# A nanobody on the surface of an S4 domain

The surface this nanobody covers takes in one side of a helix, a neighbouring strand and several loops, with acidic side chains scattered around a nonpolar patch. It belongs to an RNA-binding S4 domain-containing protein from Actinomycetaceae. The structures and binding effects here are a computer model's plausible guesses, and none is measured.

Target sequence: MDLPEIEVSLPIKLGQFVKLASLAESGAQARELIQDGCIKVNGEEETRRGYQLSAGDVVELDVPGTRLAVRVAAL

Starting nanobody: EVQLVESGGGLVQPGGSLRLSCAASGGKKIVGGLGWFRQAPGKEREFVAAILWFGSRTAYADSVKGRFTISADNSKNTAYLQMNSLKPEDTAVYYCAKKNPGSGYDWGQGTLVTVSS

The predicted pose of the binder on its target:
């Protein structure tokens, strides 16, 4: 299944990516979503904002009634 | 962890309206996602509506689209479910829930909505 790809300069931290990819609408929301376990990386909950992403990683917002996923791509 | 308290349930005639509230406490804001679920007697709990805090993202079950509206008041750390055009099949205990780390949810105790003549 094709996922939207978001091209970013690597390395990038999860907190930065979640905001940049519009999975969160603000930096404050990104921080709270990650801390609350609402963000998955490659199918696993990630609660560390500083987690470093790699090209090909799949980042998912998983909350009640909404599941959005995007793939990290290198510029 | 957050404590959730639902209120606003009651008895209402078909076609009527109710507004449910879900207040969150415990020092945490409801930033992630908050959902409303309901459970009718003898049935499994089903999704009703959800809102992503500090944003505009919402979702609704098909059975309530156009009749129910979810909203939030950040200053009160409270979410609302406005229920219009209520039908007897909307009768259920309504729960609010917030996602926890580890794939769990914090659930409220529920508020009963009865839609009957």
């Amino acid at each position: 299944m094709d996922l939207p790809e978001i091209e970013v300069s690597l390395p990038i931290k999860l907190g930065q990516f979640v905001k940049l990819a519009s999975l969160a609408e603000s930096g404050a929301q990104a921080r709270e979503l990650i801390q609350d376990g609402c963000i998955k990386v490659n199918g696993e909950e990630e609660t560390r904002r500083g987690y470093q992403l790699s090209a090909g990683d799949v980042v998912e917002l998983d909350v009640p009634g909404t599941r959005l996923a995007v793939r990290v791509a290198a510029l | 962890e957050v404590q959730l308290v639902e209120s606003g349930g009651g008895l209402v005639q078909p076609g009527g309206s109710l507004r449910l509230s879900c207040a969150a406490s415990g020092g945490k804001k409801i930033v992630g996602g908050l959902g409303w679920f309901r459970q009718a007697p003898g049935k499994e709990r089903e999704f009703v509506a959800a809102i992503l805090w500090f944003g505009s993202r919402t979702a609704y079950a098909d059975s309530v689209k156009g009749r129910f509206t979810i909203s939030a008041d950040n200053s009160k750390n409270t979410a609302y479910l406005q229920m219009n055009s209520l039908k007897p099949e909307d009768t259920a205990v309504y729960y609010c829930a917030k996602k926890n780390p580890g794939s769990g949810y914090d659930w409220g105790q529920g508020t009963l909505v009865t839609v009957s003549s």

Numbering runs sequentially along each chain, with no antibody scheme. Every mutation is in the binder, and each variant is built on, and compared with, the best design so far.

## The nonpolar patch and the CDR3 edge

Q: Binder Leu52, in CDR2, rests against target Val63. What is the likely consequence of p.Leu52Lys for target engagement?

A: Probably weaker engagement, so the starting design stays. The model finds no convincing placement for this variant, perhaps because a charge is costly in a nonpolar spot.

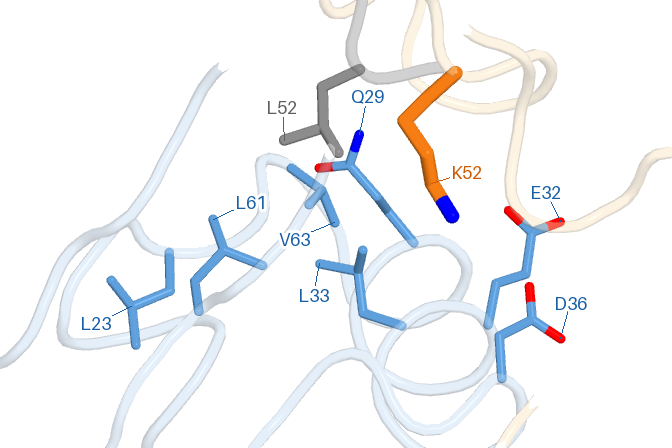
The p.Leu52Lys site, with the old side chain gray, the new one orange and target residues, including Leu33, Leu61 and Val63, blue. Each close-up shows one of several predicted models, with close polar atoms joined by dashes; the text counts only contacts that most of the models share.

Q: Gly33 in CDR1 grazes target Cys38 and Val63, while Lys98 in CDR3 forms a salt bridge with target Asp36. Where does p.Gly33Met/p.Lys98Tyr land relative to the best design so far?

A: Below it in the prediction, with no reliable binding geometry. Methionine may be too bulky, and tyrosine cannot form the salt bridge; either could be responsible.

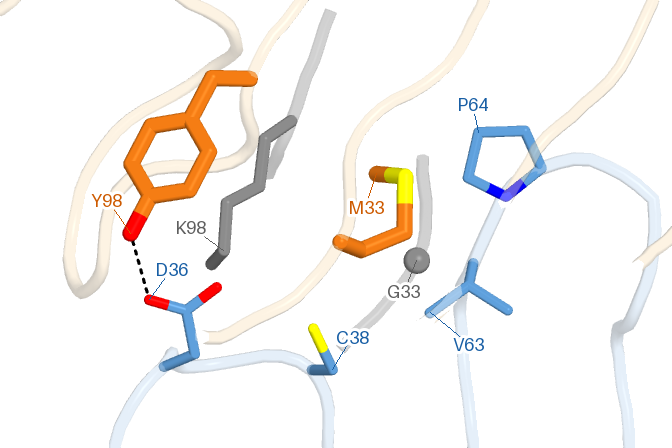
p.Gly33Met/p.Lys98Tyr beside target Asp36, Cys38, Val63 and Pro64.

Q: The backbone of Gly102, in CDR3, hydrogen-bonds to target Glu45. Does p.Gly102Thr hurt or help binding?

A: It is predicted to hurt, and the complex becomes uncertain. The loop may need a backbone shape that glycine adopts more easily than a branched residue.

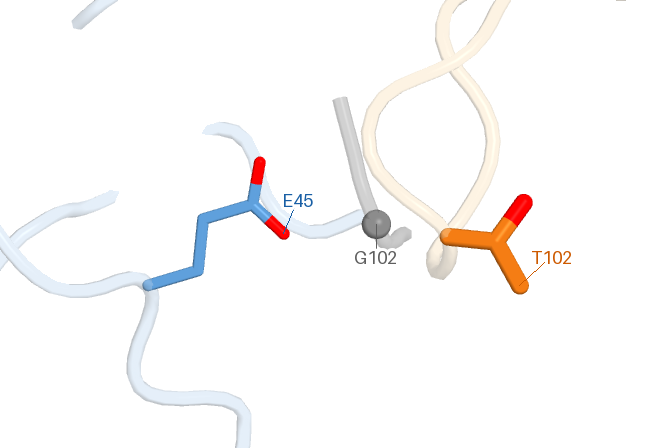
p.Gly102Thr near target Glu45.

Q: In the same loop, Asn100 brushes target Asp36 and Glu45, Pro101 leans on Asp36, and Gly102 bonds to Glu45. Is binding impaired by p.Asn100Tyr/p.Pro101Ile/p.Gly102Asn?

A: Yes, according to the model, which cannot place the binder with confidence. Losing Gly102 is again a suspect, though the added bulk next door could matter too.

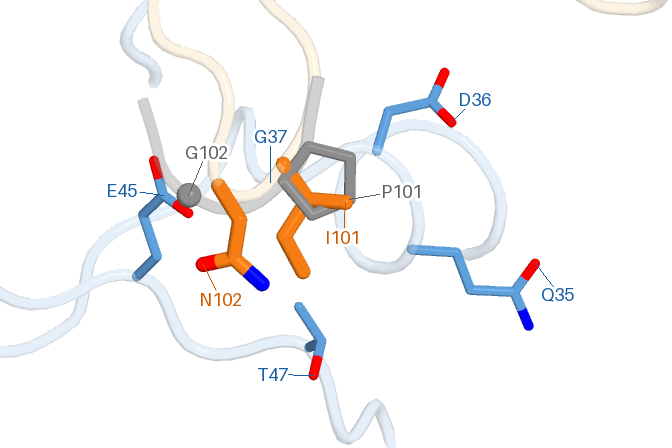
p.Pro101Ile/p.Gly102Asn with target Asp36, Glu45 and Thr47.

Q: Gly33 only skims target Cys38 and Val63, and Tyr105 in CDR3 lies against target Pro64. What does p.Gly33Ala/p.Tyr105Arg do to binding?

A: It greatly strengthens predicted binding, and both mutations are carried forward. Ala33 settles against target Val63 and binder Leu52 gains contact with target Leu33, while Arg105 hardly reaches Pro64. A better-filled nonpolar patch is a plausible cause, but this variant cannot separate the mutations.

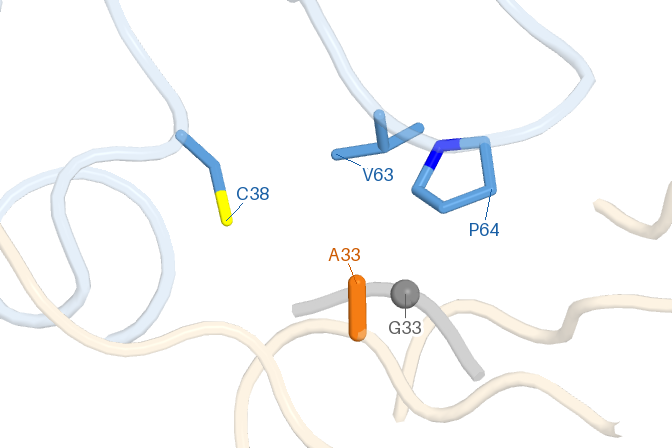
p.Gly33Ala beside target Cys38, Val63 and Pro64.

Q: Arg105 makes only glancing contact with target Pro64. What should the reversal, p.Arg105Tyr, mean for engagement?

A: Probably stronger engagement, and the tyrosine is kept. Its ring lies on Pro64 again, a common pairing, and binder Ser103 gains a backbone hydrogen bond to target Glu45. The design now differs from the start only by p.Gly33Ala, so the earlier gain traces to the alanine, whose methyl group seems to fill a small gap.

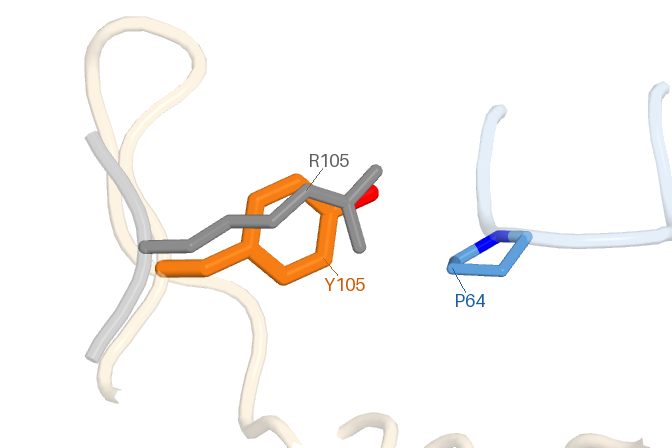
p.Arg105Tyr next to target Pro64.

Q: Ala50 in CDR2 also touches target Pro64. Where does p.Ala50Tyr stand against the best design so far?

A: Far below it in the model, so Ala50 stays. Tyr50 reaches target Val63 and Pro64, but binder Ala33 and Leu52 both lose their hold on Val63. The ring appears to crowd out residues that already fit.

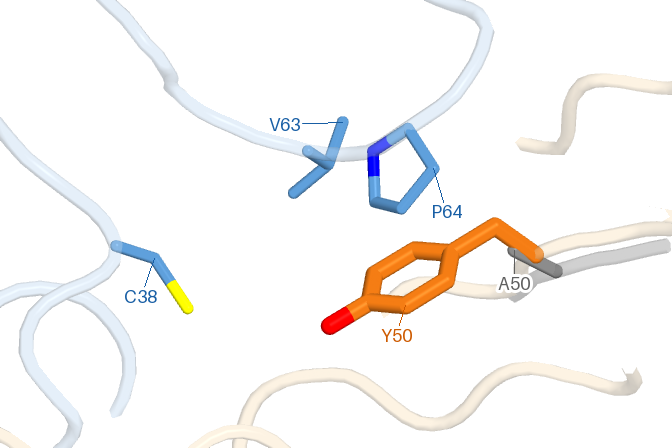
p.Ala50Tyr with target Cys38, Val63 and Pro64.

## Along the helix and its neighbouring loop

Q: Gly55 in CDR2 lightly touches target Glu25 and Gln29, and Pro101 sits against target Asp36. Does p.Gly55Ser/p.Pro101Ala help or hurt?

A: It is expected to hurt badly, and the pair is dropped. Ala101 makes a backbone-to-backbone hydrogen bond with Asp36, and Ser55 presses on Glu25. However, binder Ser56 loses its hydrogen bonds to Glu25 and Leu52 leaves target Val63, which suggests a displaced CDR2.

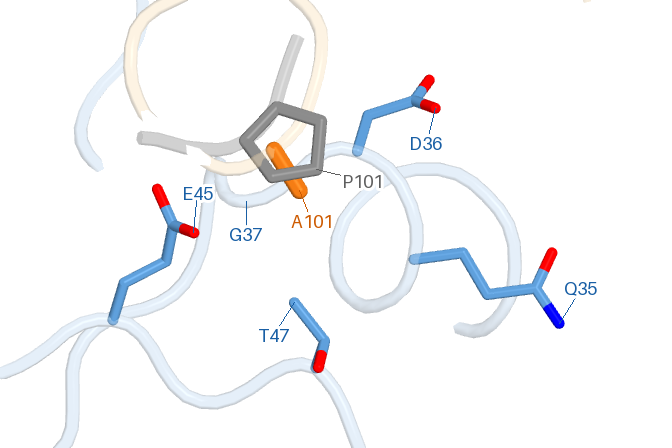
p.Pro101Ala near target Gln35, Asp36 and Gly37.

Q: Ala50 contacts target Pro64, Leu52 contacts target Leu33 and Val63, and Ser56 hydrogen-bonds to target Glu25. Is binding impaired by p.Ala50Lys/p.Leu52Ala/p.Ser56Ala?

A: Yes, severely in the prediction, and no trustworthy complex emerges. The variant puts a charge by the nonpolar patch, shortens the leucine and removes a hydroxyl, any of which could contribute.

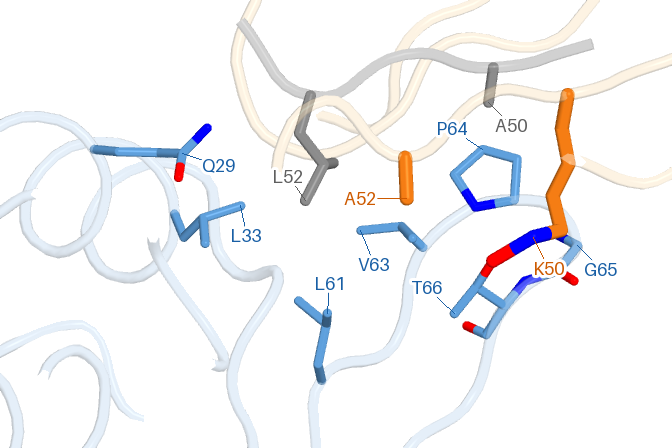
p.Ala50Lys/p.Leu52Ala facing target Leu33, Leu61, Val63 and Pro64.

Q: Val31 in CDR1 rests on Glu32 of the target helix. What does p.Val31Ser do to binding?

A: It strengthens modelled binding and joins the best design so far. Ser31 keeps the Glu32 contact and hydrogen-bonds to target Asp36, as does the backbone of binder Gly32. A small hydroxyl-bearing residue likely suits this acidic face better than a greasy one.

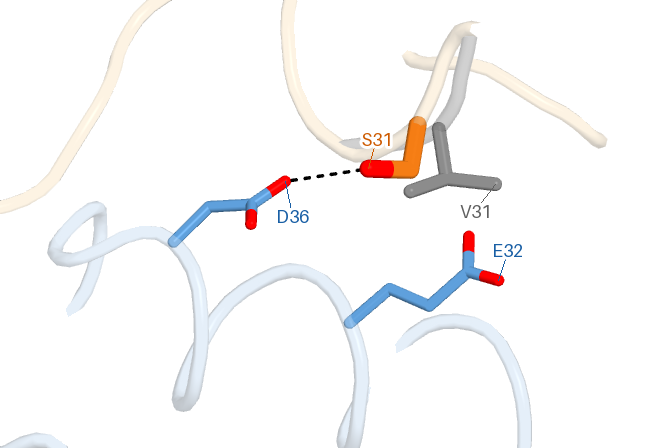
p.Val31Ser beside target Glu32 and Asp36.

Q: Ser56 bonds to target Glu25 through both backbone and side chain, and Ala59 in CDR2 lies on target Gly65. What follows for engagement from p.Ser56Lys/p.Ala59Gln?

A: Probably much weaker engagement, so neither is kept. Gln59 adds a hydrogen bond to the Gly65 backbone, but Lys56 retains only the backbone bond to Glu25, and binder Arg57 slips off target Leu61. Opposite charge alone seems a poor substitute for a well-placed hydroxyl, although the glutamine may share the blame.

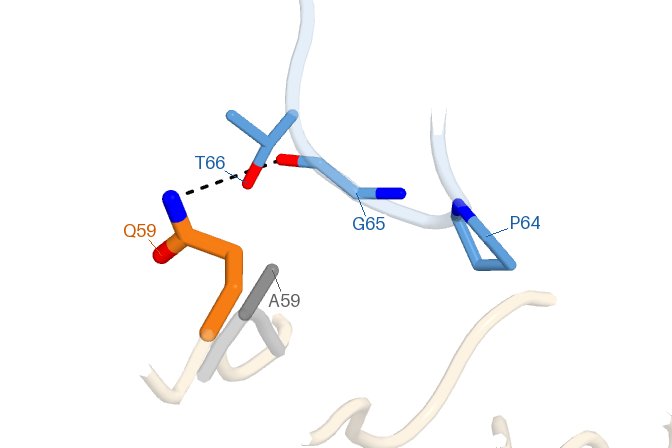
p.Ala59Gln with target Pro64, Gly65 and Thr66.

Q: Leu52 spans target Leu33 and Val63. Where does p.Leu52Ile fall relative to the best design so far?

A: Below it, as computed, so leucine stays. Ile52 contacts target Gln29, Leu33 and Leu61 but gives up Val63, and binder Gly32 loses its bond to target Asp36. Shape evidently matters here as well as hydrophobicity.

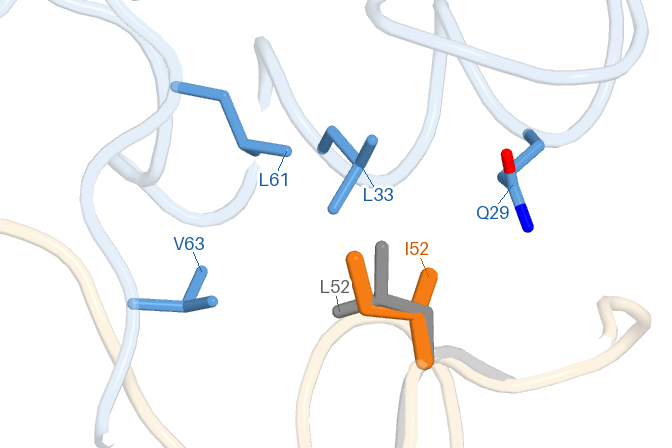
p.Leu52Ile among target Gln29, Leu33, Leu61 and Val63.

Q: Ser31 touches target Glu32 and bonds to target Asp36, which Asn100 just brushes. Does p.Ser31Gly/p.Asn100Arg hurt or help?

A: The prediction is that it hurts, and the pair is set aside. Both Gly31 and binder Gly32 lack the earlier hydrogen bonds to Asp36, while Arg100 stays in faint contact with it. The missing hydroxyl is the likelier cause, though it is not tested alone.

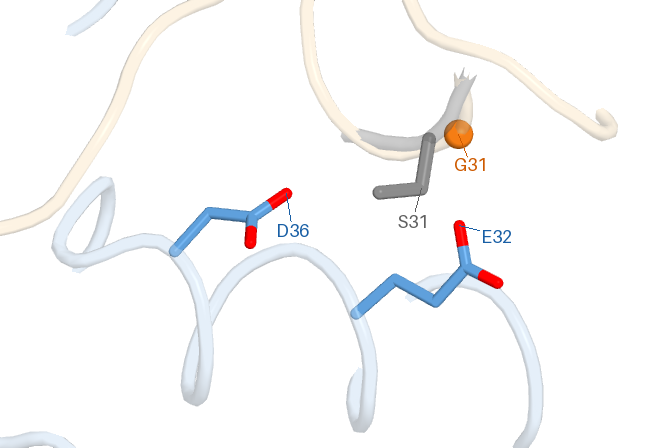
p.Ser31Gly near target Glu32 and Asp36.

## The CDR2 turn and the CDR3 tip

Q: Gly55 sits at the fringe of target Glu25 and Gln29. Is binding impaired by p.Gly55Ser on its own?

A: Yes, predicted binding falls, so glycine stays. Ser55 adds no real contact, and binder Ser56 again loses both bonds to Glu25. The turn probably needs glycine's freedom to aim its neighbour.

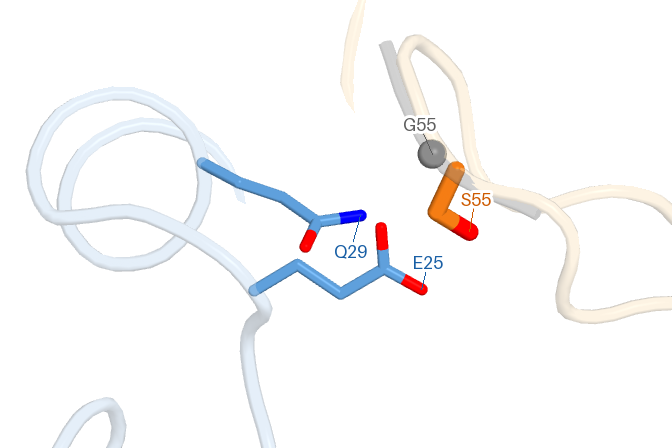
p.Gly55Ser beside target Glu25 and Gln29.

Q: Phe54 in CDR2 now only skims target Gln29 and Glu32, Asn100 grazes target Asp36, and Pro101 rests on target Asp36 and Thr47. What does p.Phe54Gly/p.Asn100Arg/p.Pro101Ala do to binding?

A: It strengthens computed binding, and all three are carried forward. Ala101 bonds backbone to backbone with Asp36, using an amide hydrogen that proline lacks, and binder Leu52 gains target Leu61. Gly54 and Arg100 scarcely touch the target. The new bond and a freer CDR2 turn may both help, but no single mutation can be credited.

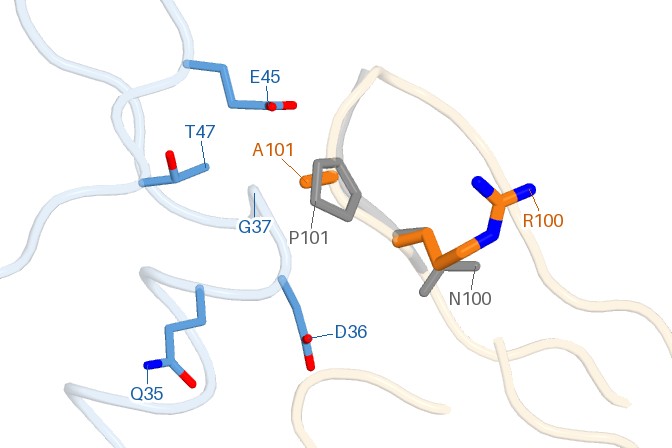
p.Asn100Arg/p.Pro101Ala with target Asp36, Gly37, Glu45 and Thr47.

Q: Gly54 makes slight contact with target Gln29. How is p.Gly54Tyr likely to affect engagement?

A: Probably weaker engagement, so Gly54 remains. The ring finds no firmer contact, and binder Leu52 lets go of target Leu61. As with phenylalanine, an aromatic group here may keep the loop from settling.

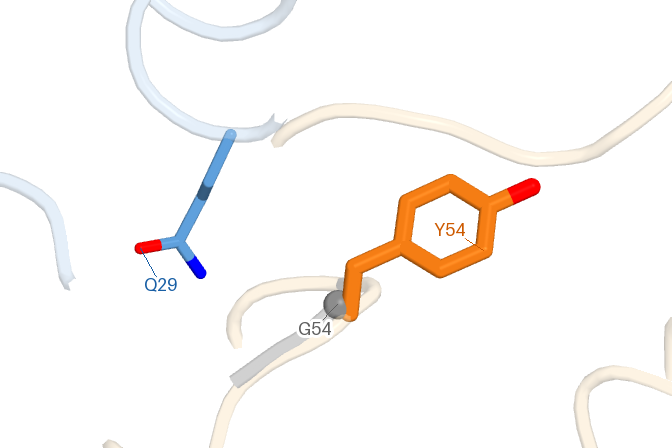
p.Gly54Tyr near target Gln29.

Q: Gly55 borders target Glu25 and Gln29, and Lys99 in CDR3 lies along target Cys38. Where does p.Gly55Lys/p.Lys99Ile land against the best design so far?

A: Far below it in the prediction, and it is discarded. Lys55 hardly meets Glu25, while Ile99 moves onto target Val63 and Pro64. Binder Ala33 loses Val63, and Ser31 and Gly32 lose their bonds to target Asp36, though Arg100 gains a salt bridge there. Isoleucine may be displacing CDR1, and losing Gly55 could add to the cost.

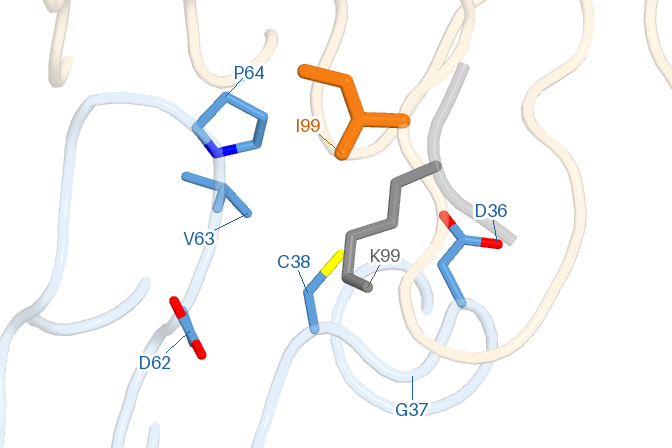
p.Lys99Ile with target Asp36, Cys38, Val63 and Pro64.

Q: Ser31 bonds to target Asp36, Gly54 brushes target Gln29, and Ser56 bonds to target Glu25. Does p.Ser31Pro/p.Gly54Asp/p.Ser56Thr help or hurt?

A: It is modelled to hurt greatly, and none of it is kept. Pro31 loses the Asp36 bond, and Thr56 touches Glu25 without bonding to it. Asp54 hydrogen-bonds to Gln29 but sits close to the like-charged Glu25. Lost bonds and repulsion plausibly add up.

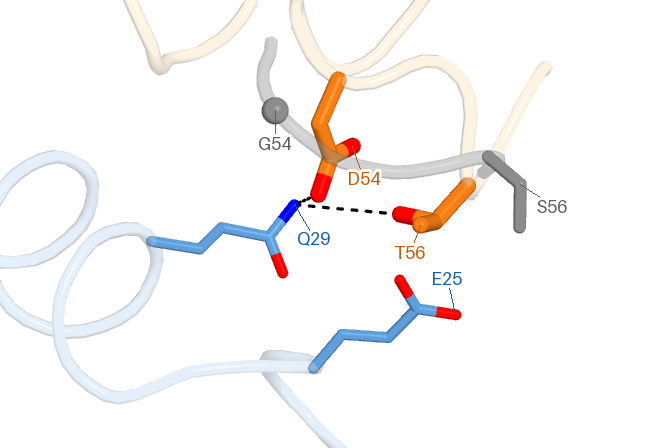
p.Gly54Asp/p.Ser56Thr beside target Glu25 and Gln29.

## The whole interface

The best design overall carries p.Val31Ser/p.Gly33Ala/p.Phe54Gly/p.Asn100Arg/p.Pro101Ala. It is predicted to bind far better than the start, and its interface is modelled with confidence.

Final nanobody: EVQLVESGGGLVQPGGSLRLSCAASGGKKISGALGWFRQAPGKEREFVAAILWGGSRTAYADSVKGRFTISADNSKNTAYLQMNSLKPEDTAVYYCAKKRAGSGYDWGQGTLVTVSS

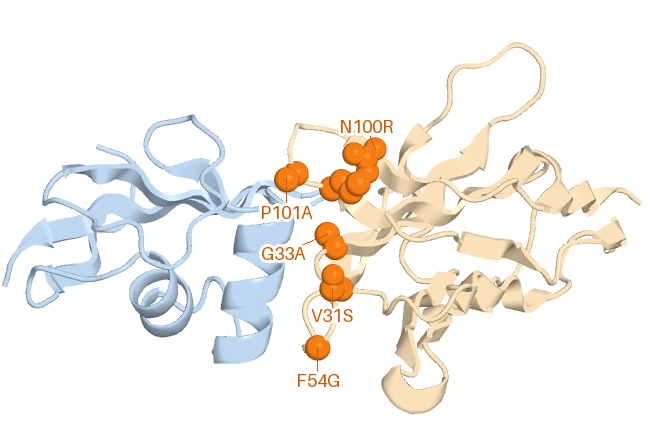
The final complex, with the target pale blue, the binder pale orange and side chains that differ from the start as orange spheres.

On the target's nonpolar patch of Leu33, Leu61, Val63 and Pro64, the predictions favor a close fit: alanine at binder positions 33 and 50, leucine at 52 and tyrosine at 105. Framework Phe37 and Phe47 of the binder also cover Pro64.

Around that patch, they favor short, well-aimed hydrogen bonds. Target Asp36 engages binder Ser31, the backbones of Gly32 and Ala101, and the charge of Lys98. Target Glu25 pairs with binder Ser56, and target Gln29 and Glu45 with the backbones of binder Trp53 and Gly102. Glycine is preferred at binder positions 54, 55 and 102, probably for loop shape.

The predictions argue against bulk at binder position 50, and against charge or altered branching at 52. With less certainty, since these mutations come only in combinations, they also disfavor replacing either serine, putting an acid near target Glu25, or adding a hydrophobic side chain at binder position 99 that competes for target Val63.